Side-chain substitutions in an antibody Fv modelled against a Pseudonocardia SRPBCC family protein

The target is an SRPBCC family protein from Pseudonocardia, possibly a single domain of it, with the sequence: MRIEADETRSFAIPAERVWPLVSVVHGYLDCIPEVIAYETDSADLTAAFDARLKVGPVQWKVPGSAAVTPVVPGREVAVQLTAPKLVLGYEGALSLTDVGAGAVRVGYRGAITCEHAMIARLHFLLRQILVDHVDLVLDGIVGQAERSYQAERALLGRSGAPHRRS

The starting Fv, numbered sequentially along each of its VH and VL chains, is: VH: EVQLVQSGAEVKKPGESLRISCKGSGYTFTDWYIEWVRQMPGKGLEWMGDIYPYDSEINYSPSFQGHVTISADKSISTAYLQWSSLKASDTAMYYCARISLRERGGIHYWGQGTLVTVSS VL: DIVMTQTPLSLPVTPGEPASISCKSSQSLFDDLMEEDALTWYLQKPGQSPQLLIYWASNRASGVPDRFSGSGSGTDFTLKISRVEAEDVGVYYCQNIYSQPFTFGQGTKLEIK

Computed backbone of the complex, before any changes:
């Protein structure tokens, strides 16, 4: 079983301000609500995690691992997760394209594969998890960075005009 | 309440085509696989395959791959089982079914069955 | 494919007596995630669609009387009826839900003698 999602959005923030946030593994794990705990390596490129998969009254503890690989530094990163008990793999690809004027186009594509006979039959659940993850990476990481960047720019513009109003 | 309602009994001759239907109601049809199960006269149950109506992902039992076509029309919440050329050995009761989450993949919901008789 | 073998194929019983049905799989059905065996039991009463009795080897489905119980693990499973009632007549099937194809046993016909 294979499920895919793909989103692309533009943000009013330079690519170099986004890259540090999307090139570390913890950022992606924070965008998976089912992940309840994780420990990263010192480089923040690999992690072991624990997830909780809850379906109605039933829940499972699901250990897994994650890795982030800068494929093209500053521009492209690969994301991988595995959860062996679910026979589940995840492959994500995030790209940054500088579109000028302090703006970036961010693409994020993700794919889940699952060969667990029972869990694969919950296709709608895995699809919802994937869609939510892609949205959280774009809105929660990049969108939040954009809002903070724009607020910082507004404050600096005010500070760069040392005029007091009475 | 979840309901699966199947099309009526069919009497056919070898070589004829046939499509039988299963209409789901009382739940989000596109979120759940529809299972197909054959029962030949006086014989046991056989899992034939299933379909996920959202994107028409299909899984066939190897015994039925290439012998029958599973499909769905999500706009009318209906799954189909189809033969291009019936054989006498296709004479059977055909059930559509759906698993339940509460029973963690047990098939809790069954259609009433469609009897297909193929004779010359 | 996982082969599911039921014994006996025919089971005449006297009302009020216990009944026992064996199901053996050609490979283990134990699932690491669920920590249970992926084995279901169904009853098909005469003229009816099948109904789910037991899921994951030992759990009774909603509405199933407590005289039905499932046990076993790995490759060997048993369905027991502690006191057979007339309404229990029909054909009992085990099914593998461990891996596709989700094969059934041949069935055990329970009859009142």
């Amino acid at each position: 079983m294979r499920i895919e999602a793909d989103e692309t959005r533009s943000f009013a923030i330079p690519a170099e301000r986004v890259w540090p946030l999307v090139s570390v593994v913890h950022g992606y794990l924070d965008c998976i609500p089912e992940v309840i705990a994780y420990e990263t390596d010192s480089a923040d490129l690999t992690a072991a995690f624990d997830a909780r998969l809850k379906v109605g009254p039933v829940q499972w503890k699901v250990p897994g691992s994650a890795a982030v690989t800068p494929v093209v530094p500053g521009r492209e990163v690969a994301v991988q997760l595995t959860a062996p008990k679910l026979v589940l793999g995840y492959e994500g690809a995030l790209s940054l394209t500088d579109v000028g004027a302090g703006a970036v186009r961010v693409g994020y594509r993700g794919a889940i594969t699952c060969e667990h006979a029972m869990i694969a039959r919950l296709h709608f659940l895995l699809r919802q998890i994937l869609v939510d993850h892609v949205d959280l990476v774009l809105d929660g990481i990049v969108g939040q960075a954009e809002r903070s960047y724009q607020a910082e720019r507004a404050l600096l513009g005010r500070s760069g005009a040392p005029h007091r109003r009475s | 309440e979840v309901q699966l309602v199947q099309s009526g009994a069919e009497v056919k001759k070898p070589g004829e085509s046939l499509r039988i239907s299963c209409k789901g109601s009382g739940y989000t049809f596109t979120d759940w696989y529809i299972e197909w199960v054959r029962q030949m006269p006086g014989k046991g149950l056989e899992w034939m395959g299933d379909i996920y109506p959202y994107d028409s992902e299909i899984n066939y039992s190897p015994s039925f791959q290439g012998h029958v076509t599973i499909s769905a029309d999500k706009s009318i919440s209906t799954a189909y089982l189809q033969w291009s050329s019936l054989k006498a050995s296709d004479t059977a009761m055909y059930y559509c079914a759906r698993i339940s989450l509460r029973e963690r993949g047990g098939i809790h919901y069954w259609g009433q069955g469609t009897l297909v008789t193929v004779s010359s | 494919d996982i082969v599911m073998t039921q014994t006996p194929l025919s089971l005449p019983v006297t009302p009020g007596e216990p009944a026992s049905i064996s199901c053996k799989s050609s490979q283990s059905l134990f699932d690491d995630l669920m920590e249970e065996d992926a084995l279901t039991w169904y009853l098909q009463k005469p003229g009816q669609s099948p109904q789910l009795l037991i899921y994951w080897a030992s759990n009774r489905a909603s509405g199933v009387p407590d005289r039905f119980s499932g046990s076993g693990s790995g490759t060997d499973f048993t369905l027991k009826i502690s006191r057979v009632e007339a309404e229990d007549v029909g054909v009992y099937y085990c099914q593998n839900i461990y891996s596709q194809p989700f094969t059934f046993g041949q069935g055990t016909k329970l009859e009142i003698k």

All structures and binding effects described here are computed, not measured, and await testing in the laboratory.

The first round makes the substitution VL Asp31Val in CDR-L1, where the aspartate lies against the target's His116 and forms a hydrogen bond with it. Predicted affinity falls sharply relative to the starting design, which remains the running best. The variant cannot be placed reliably on the target, so its contacts are unknown. Valine has no side-chain group able to accept a hydrogen bond, and the loss of this polar link is a likely cause.

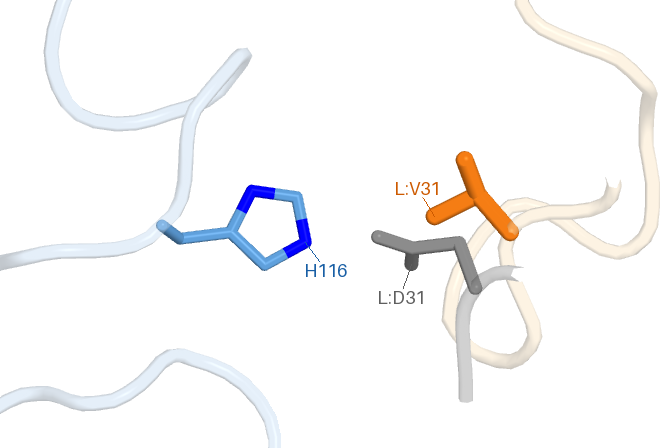
VL Asp31Val beside target His116, with the old side chain in gray, the new one in orange and the target in blue. Each close-up shows one of several predicted models, with close polar atoms joined by dashes; the description keeps to bonds found in a majority of the models.

Round two tests VL Leu33Arg. The leucine sits among Trp60, Lys85, Leu86, His116 and Ile119 of the target. The substitution is computed to be strongly unfavorable and is discarded. Again no dependable binding mode emerges. Leucine probably fits this largely nonpolar pocket well, whereas arginine would bring a longer side chain and a positive charge close to target Lys85.

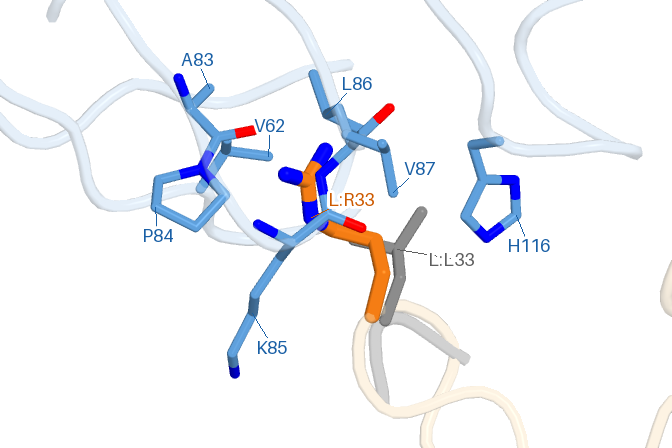
VL Leu33Arg, overlaid on the earlier design's pose, with target Val62, Ala83, Pro84, Lys85, Leu86, Val87 and His116.

Round three moves to CDR-H2 with VH Tyr52Asp. The tyrosine rests on target His123 and hydrogen-bonds to both Arg127 and the backbone of Phe124. Computed binding goes down, and the tyrosine is retained. Aspartate stays against His123 and gains a hydrogen bond to it, but no longer reaches Phe124 or Arg127. The cost may come from giving up those links with little in return, or from placing a charge where it is partly shielded from water.

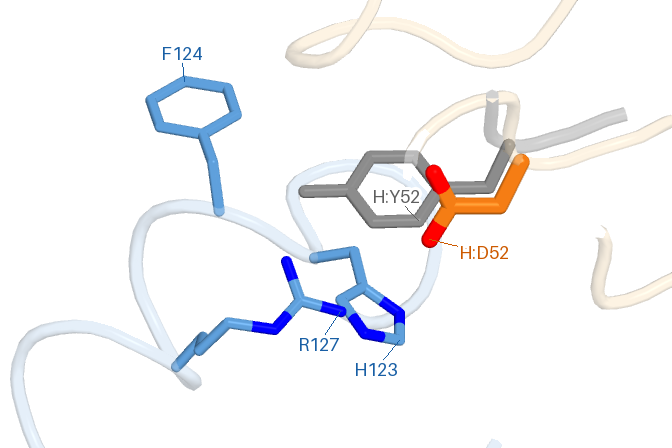
VH Tyr52Asp with target His123, Phe124 and Arg127.

In round four, VH Gly105Ser replaces a CDR-H3 glycine that only grazes target Met118. Predicted binding is greatly reduced, so the running best is unchanged. The modelled complex is too uncertain to supply new contacts, and the glycine's faint contact does not explain so large an effect. Glycine permits backbone angles and tight spacing that other residues resist, and the loop may depend on either.

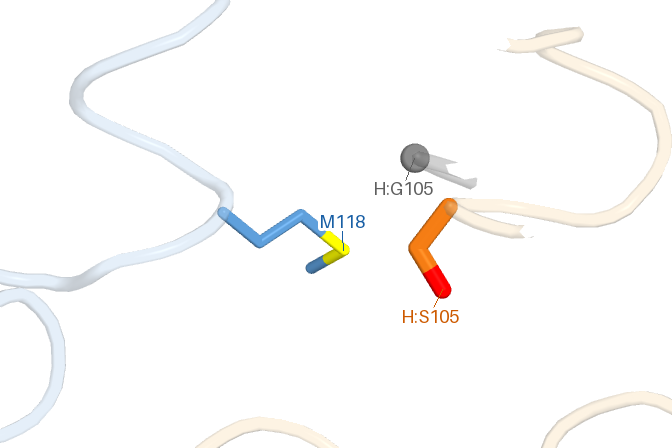
VH Gly105Ser next to target Met118.

Round five combines VH Glu57Asp, VH Arg102Phe, VL Phe30Trp and VL Met34Phe. Beforehand, VH Glu57 brushes the target's Met1 and His123, VL Met34 lies against its Trp60 and Met118, and the other two residues make no lasting contact. The set is expected to reduce affinity substantially and is not adopted.

The new VH Phe102 meets target Val55, Trp60, Met118, Ile119 and Leu122, and VL Phe34 adds His116 to the methionine's partners. VH Asp57 merely brushes His123, and VL Trp30 remains off the target. Meanwhile, VH Leu101 trades target Val55 and Leu122 for Met118, and VH Trp32 loses Phe124. The added rings may crowd the interface and displace existing packing, although no single substitution can be blamed.

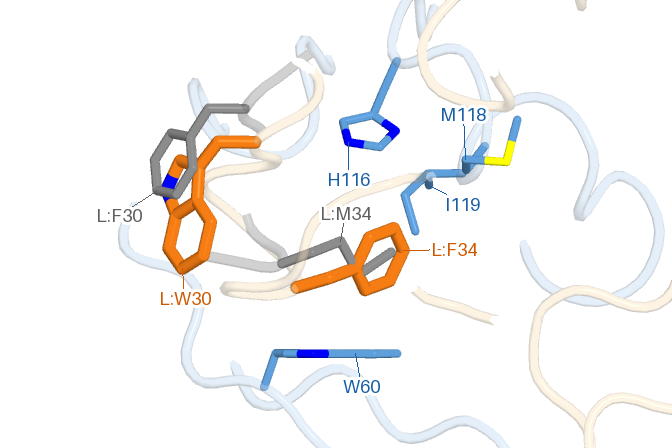
VL Met34Phe and VL Phe30Trp with target Trp60, His116, Met118 and Ile119.

Round six examines VH Leu101Ser, at a CDR-H3 position that leans on target Val55 and Leu122. Predicted binding is essentially unchanged, and the leucine stays. Serine makes only glancing contact with those residues, and elsewhere VL Asp31 loses its packing against target His116. The leucine appears to contribute little on balance, a reminder that a visible hydrophobic contact need not be an important one.

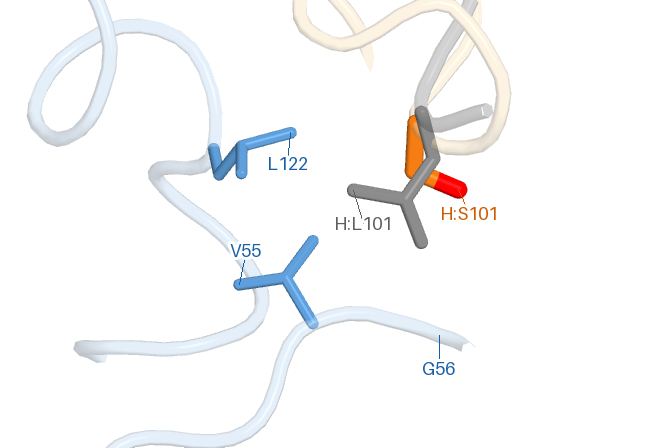
VH Leu101Ser with target Val55, Gly56 and Leu122.

Round seven introduces VH Asp31Tyr, VH Tyr52Asn, VH Tyr54Phe and VL Gln100Arg together. VH Asp31 touches target Phe124 and forms a salt bridge with Arg127, while VH Tyr52 spans His123, Phe124 and Arg127 as before. VH Tyr54 lies along target Arg127, and VL Gln100 just reaches Arg121. Predicted affinity rises, and the variant becomes the running best, with all four substitutions carried forward.

VH Tyr31 gives up the salt bridge but keeps target Phe124 and hydrogen-bonds to His123 through its backbone. VH Asn52 also sits against His123 and hydrogen-bonds to it, and VH Phe54 preserves the contact with Arg127. The unaltered VH Trp32 and VH Tyr33 gain target Leu122 and His123, respectively. A closer fit around His123 plausibly outweighs the positive charge that VL Arg100 brings near target Arg121. Asparagine makes the same contacts that aspartate did in round three, so the different result may reflect its neutrality or the accompanying substitutions. None of the four can be credited alone.

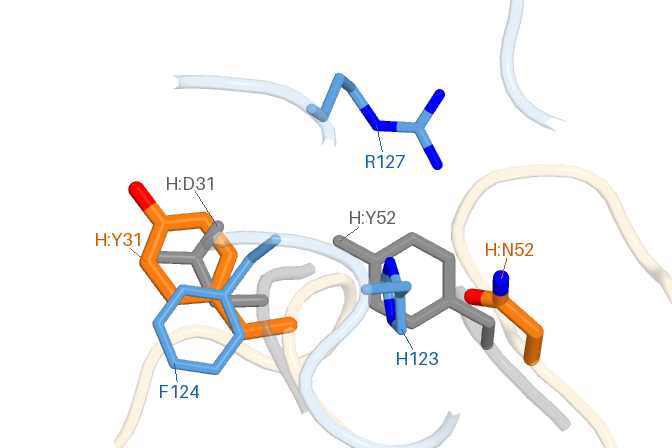
VH Tyr52Asn and VH Asp31Tyr with target His123, Phe124 and Arg127.

Round eight applies VL Leu33Arg to this running best, in which the leucine still contacts target Trp60, Lys85, Leu86, His116 and Ile119. Computed binding drops steeply, and the substitution is rejected. As in round two, the variant finds no convincing placement. The same result in a second background suggests that the mismatch lies between arginine and the pocket itself.

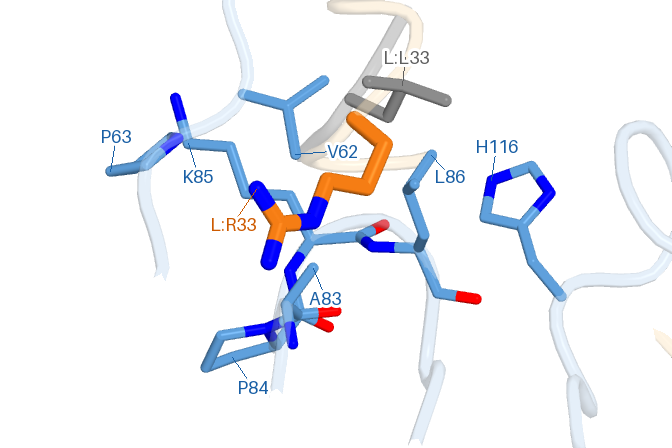
VL Leu33Arg, superimposed on the earlier design's pose, with target Val62, Pro63, Ala83, Pro84, Lys85, Leu86 and His116.

Round nine groups VH Asp55Ala, VH Arg104Tyr, VL Leu33Asn and VL Tyr98Met. VL Leu33 fills the pocket just described, while the others make only light contacts: VH Asp55 with target Arg2 and Arg127, VH Arg104 with Val58 and Met118, and VL Tyr98 with Ala117. The combination is computed to be highly unfavorable, and the running best stands.

The Fv shifts on the target. VH Tyr104 settles against target Val55, Trp60, Met118 and Leu122 and hydrogen-bonds to the backbones of Met118 and Ile119. VL Met34 gains Val58, and VL Glu35 forms a salt bridge with Lys61. However, VL Asn33 keeps only Trp60 and Leu86, VL Asp31 no longer packs against His116, and VL Phe102 loses Ala117. VH Ala55 leaves the target, and VL Met98 still only skims Ala117. A poorly filled pocket would agree with the earlier results at VL position 33, but the simultaneous changes leave the cause unresolved.

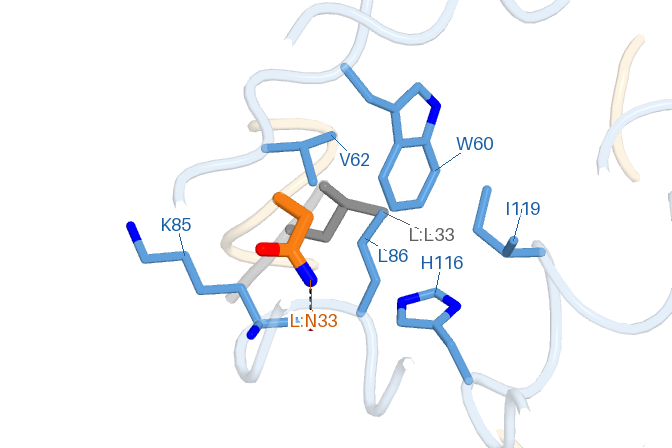
VL Leu33Asn with target Trp60, Val62, Lys85, Leu86, His116 and Ile119.

Round ten tests VL Met34Asn alone, replacing a methionine that now rests only on target Trp60. Predicted binding is improved, and the variant takes over as the running best. Asparagine keeps the contact with Trp60 and adds a hydrogen bond to it. A short amide probably suits this spot because it offers the tryptophan a polar partner and has less flexibility to lose on binding than methionine.

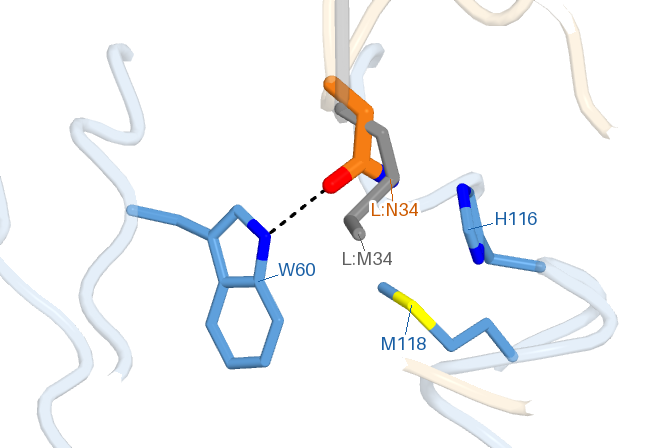
VL Met34Asn with target Trp60, His116 and Met118.

In round eleven, VL Phe102Tyr adds a hydroxyl to a CDR-L3 ring that lies against target Ala117 and Arg121. Predicted affinity falls a long way, and phenylalanine is kept. Tyrosine touches the same residues, but its hydroxyl gains no hydrogen bond to the target. The backbone hydrogen bond from VH Thr30 to target His123 disappears, and VL Arg100 no longer holds its charge near Arg121. The hydroxyl may be hard to accommodate without disturbing the fit, though the contacts account poorly for the size of the loss.

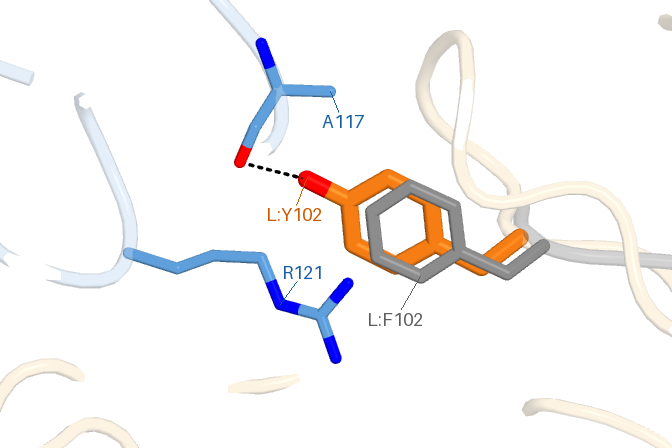
VL Phe102Tyr with target Ala117 and Arg121.

Round twelve makes the neighboring substitution VL Pro101Val, at a position with no persistent target contact. This is expected to enhance affinity, and valine enters the running best. It does not touch the target either, but other contacts rearrange. VH Asp50 regains a salt bridge with target Arg121 seen in the starting design, VH Leu101 reaches Val58, and VL Arg100 takes over Ala117 from VL Phe102. VH Arg104 and VL Trp56 both lose target Met118. The benefit is presumably indirect, with removal of the proline ring letting CDR-L3 settle differently near Arg121.

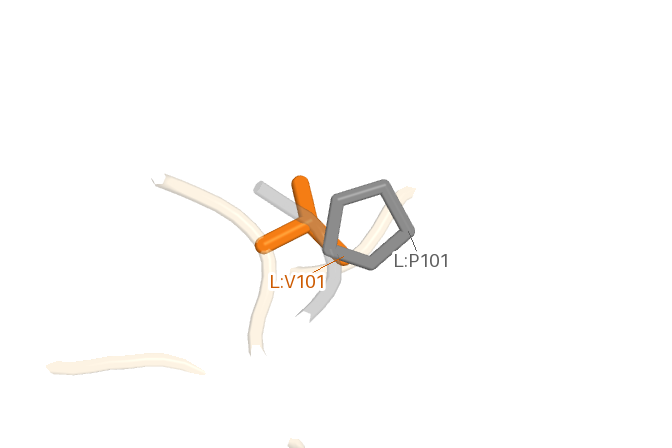
VL Pro101Val, with no target residue near enough to be drawn.

Round thirteen applies VL Phe102Tyr beside the new valine, where the phenylalanine now contacts only target Arg121. Computed binding goes down, less steeply than in round eleven, and the substitution is set aside. This time tyrosine touches Ala117 as well as Arg121 and hydrogen-bonds to the Ala117 backbone. VH Glu57 gains target Met1, VL Trp56 gains Met118, and VL Arg100 gains Ala120. However, VL Arg100 loses its backbone hydrogen bond to Arg121 as its charge moves away, and VH Leu101 loses Val58. The new hydrogen bond may soften the penalty, but in both backgrounds the hydroxyl seems to unsettle the arrangement around Arg121.

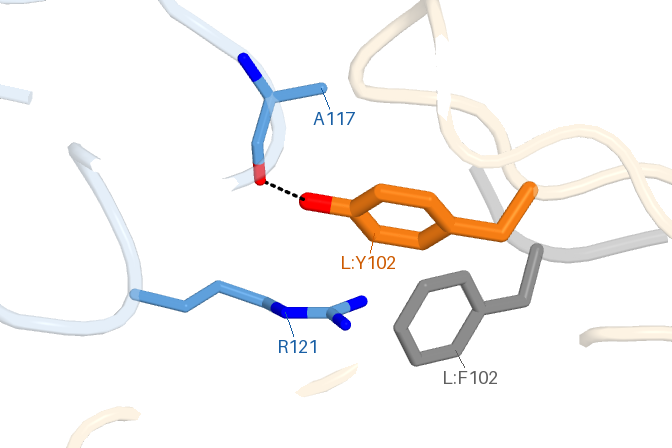
VL Phe102Tyr in round thirteen, with target Ala117 and Arg121.

Round fourteen tries VH Phe54Gln, replacing the ring that lies along target Arg127. Predicted binding is reduced, so the phenylalanine remains. Glutamine only brushes His123 and Arg127. An aromatic face can support an arginine through stacking and cation–π attraction, which a flexible amide probably cannot match here.

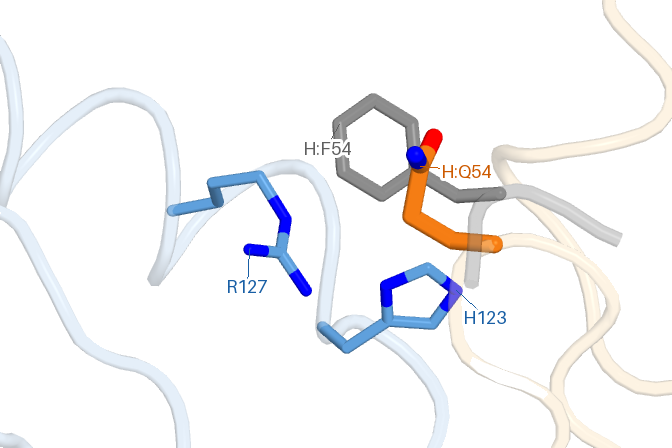
VH Phe54Gln with target His123 and Arg127.

Round fifteen tests VL Asp31Gly, at the aspartate that still touches and hydrogen-bonds to target His116. The substitution is computed to be markedly unfavorable and is not kept. Glycine makes no stable target contact, VL Leu33 also loses His116, and VL Arg100 loses Ala117. New contacts of VH Glu35 with target Arg121 and of VL Trp56 with Met118 apparently do not compensate. Together with the valine result, this suggests that the aspartate secures CDR-L1 against His116.

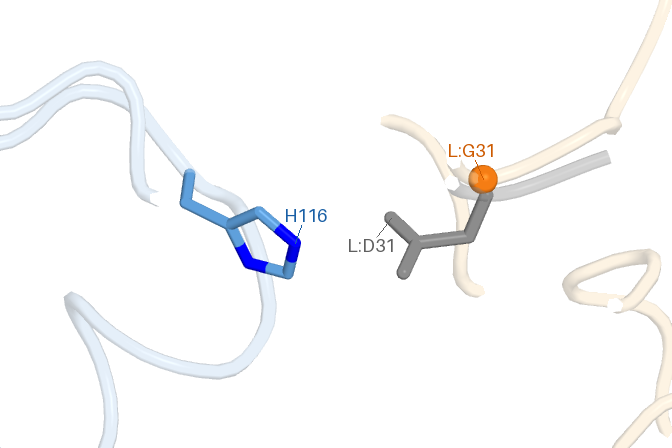
VL Asp31Gly beside target His116.

The best design overall is that of round twelve, which carries VH Asp31Tyr, VH Tyr52Asn, VH Tyr54Phe, VL Met34Asn, VL Gln100Arg and VL Pro101Val. Its interface is modelled with confidence, and its predicted affinity is far above that of the starting Fv. Its sequence is: VH: EVQLVQSGAEVKKPGESLRISCKGSGYTFTYWYIEWVRQMPGKGLEWMGDINPFDSEINYSPSFQGHVTISADKSISTAYLQWSSLKASDTAMYYCARISLRERGGIHYWGQGTLVTVSS VL: DIVMTQTPLSLPVTPGEPASISCKSSQSLFDDLNEEDALTWYLQKPGQSPQLLIYWASNRASGVPDRFSGSGSGTDFTLKISRVEAEDVGVYYCQNIYSRVFTFGQGTKLEIK

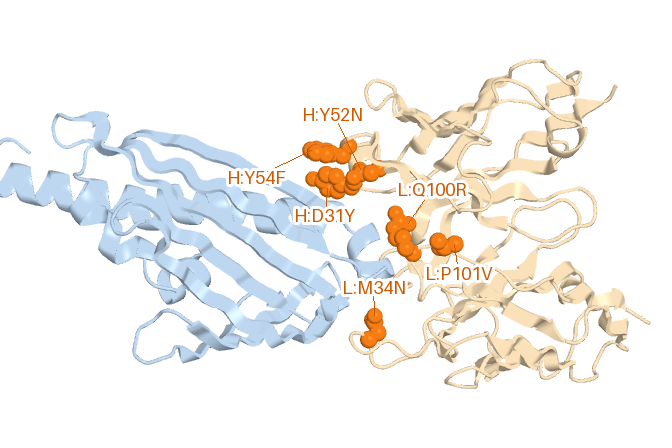
The whole final complex, with the target in pale blue, the Fv in pale orange and the side chains that differ from the start as orange spheres.

The predictions favor a binder that follows the largely helical stretch of the target from His116 to Arg127 while also reaching Trp60 on a nearby strand. The clearest preferences are in CDR-L1: an aspartate at VL 31 to hydrogen-bond with target His116, a leucine at VL 33 to fill the pocket of Trp60, Lys85, Leu86, His116 and Ile119, and a small amide at VL 34 to hydrogen-bond with Trp60.

Target Arg121 is met by the carboxylates of VH Glu35 and VH Asp50, which were never varied, and by a plain phenyl ring at VL 102, with valine preferred to proline at VL 101. Target Arg127 favors an aromatic ring at VH 54 and also pairs with VH Asp55. Around target His123 and Phe124, the best design uses aromatic residues at VH 31 to 33 and a neutral amide at VH 52, although the substitutions there are supported only as a group. The leucine at VH 101 appears to matter little.

The predictions argue against removing the VL 31 carboxylate, putting arginine at VL 33, adding a hydroxyl at VL 102, placing aspartate at VH 52 or replacing VH Gly105 with even a small residue such as serine. They also counsel caution with extra aromatic bulk in CDR-H3 near target Met118, since both variants that contain it gain contacts yet have much lower computed affinity, albeit with other substitutions present.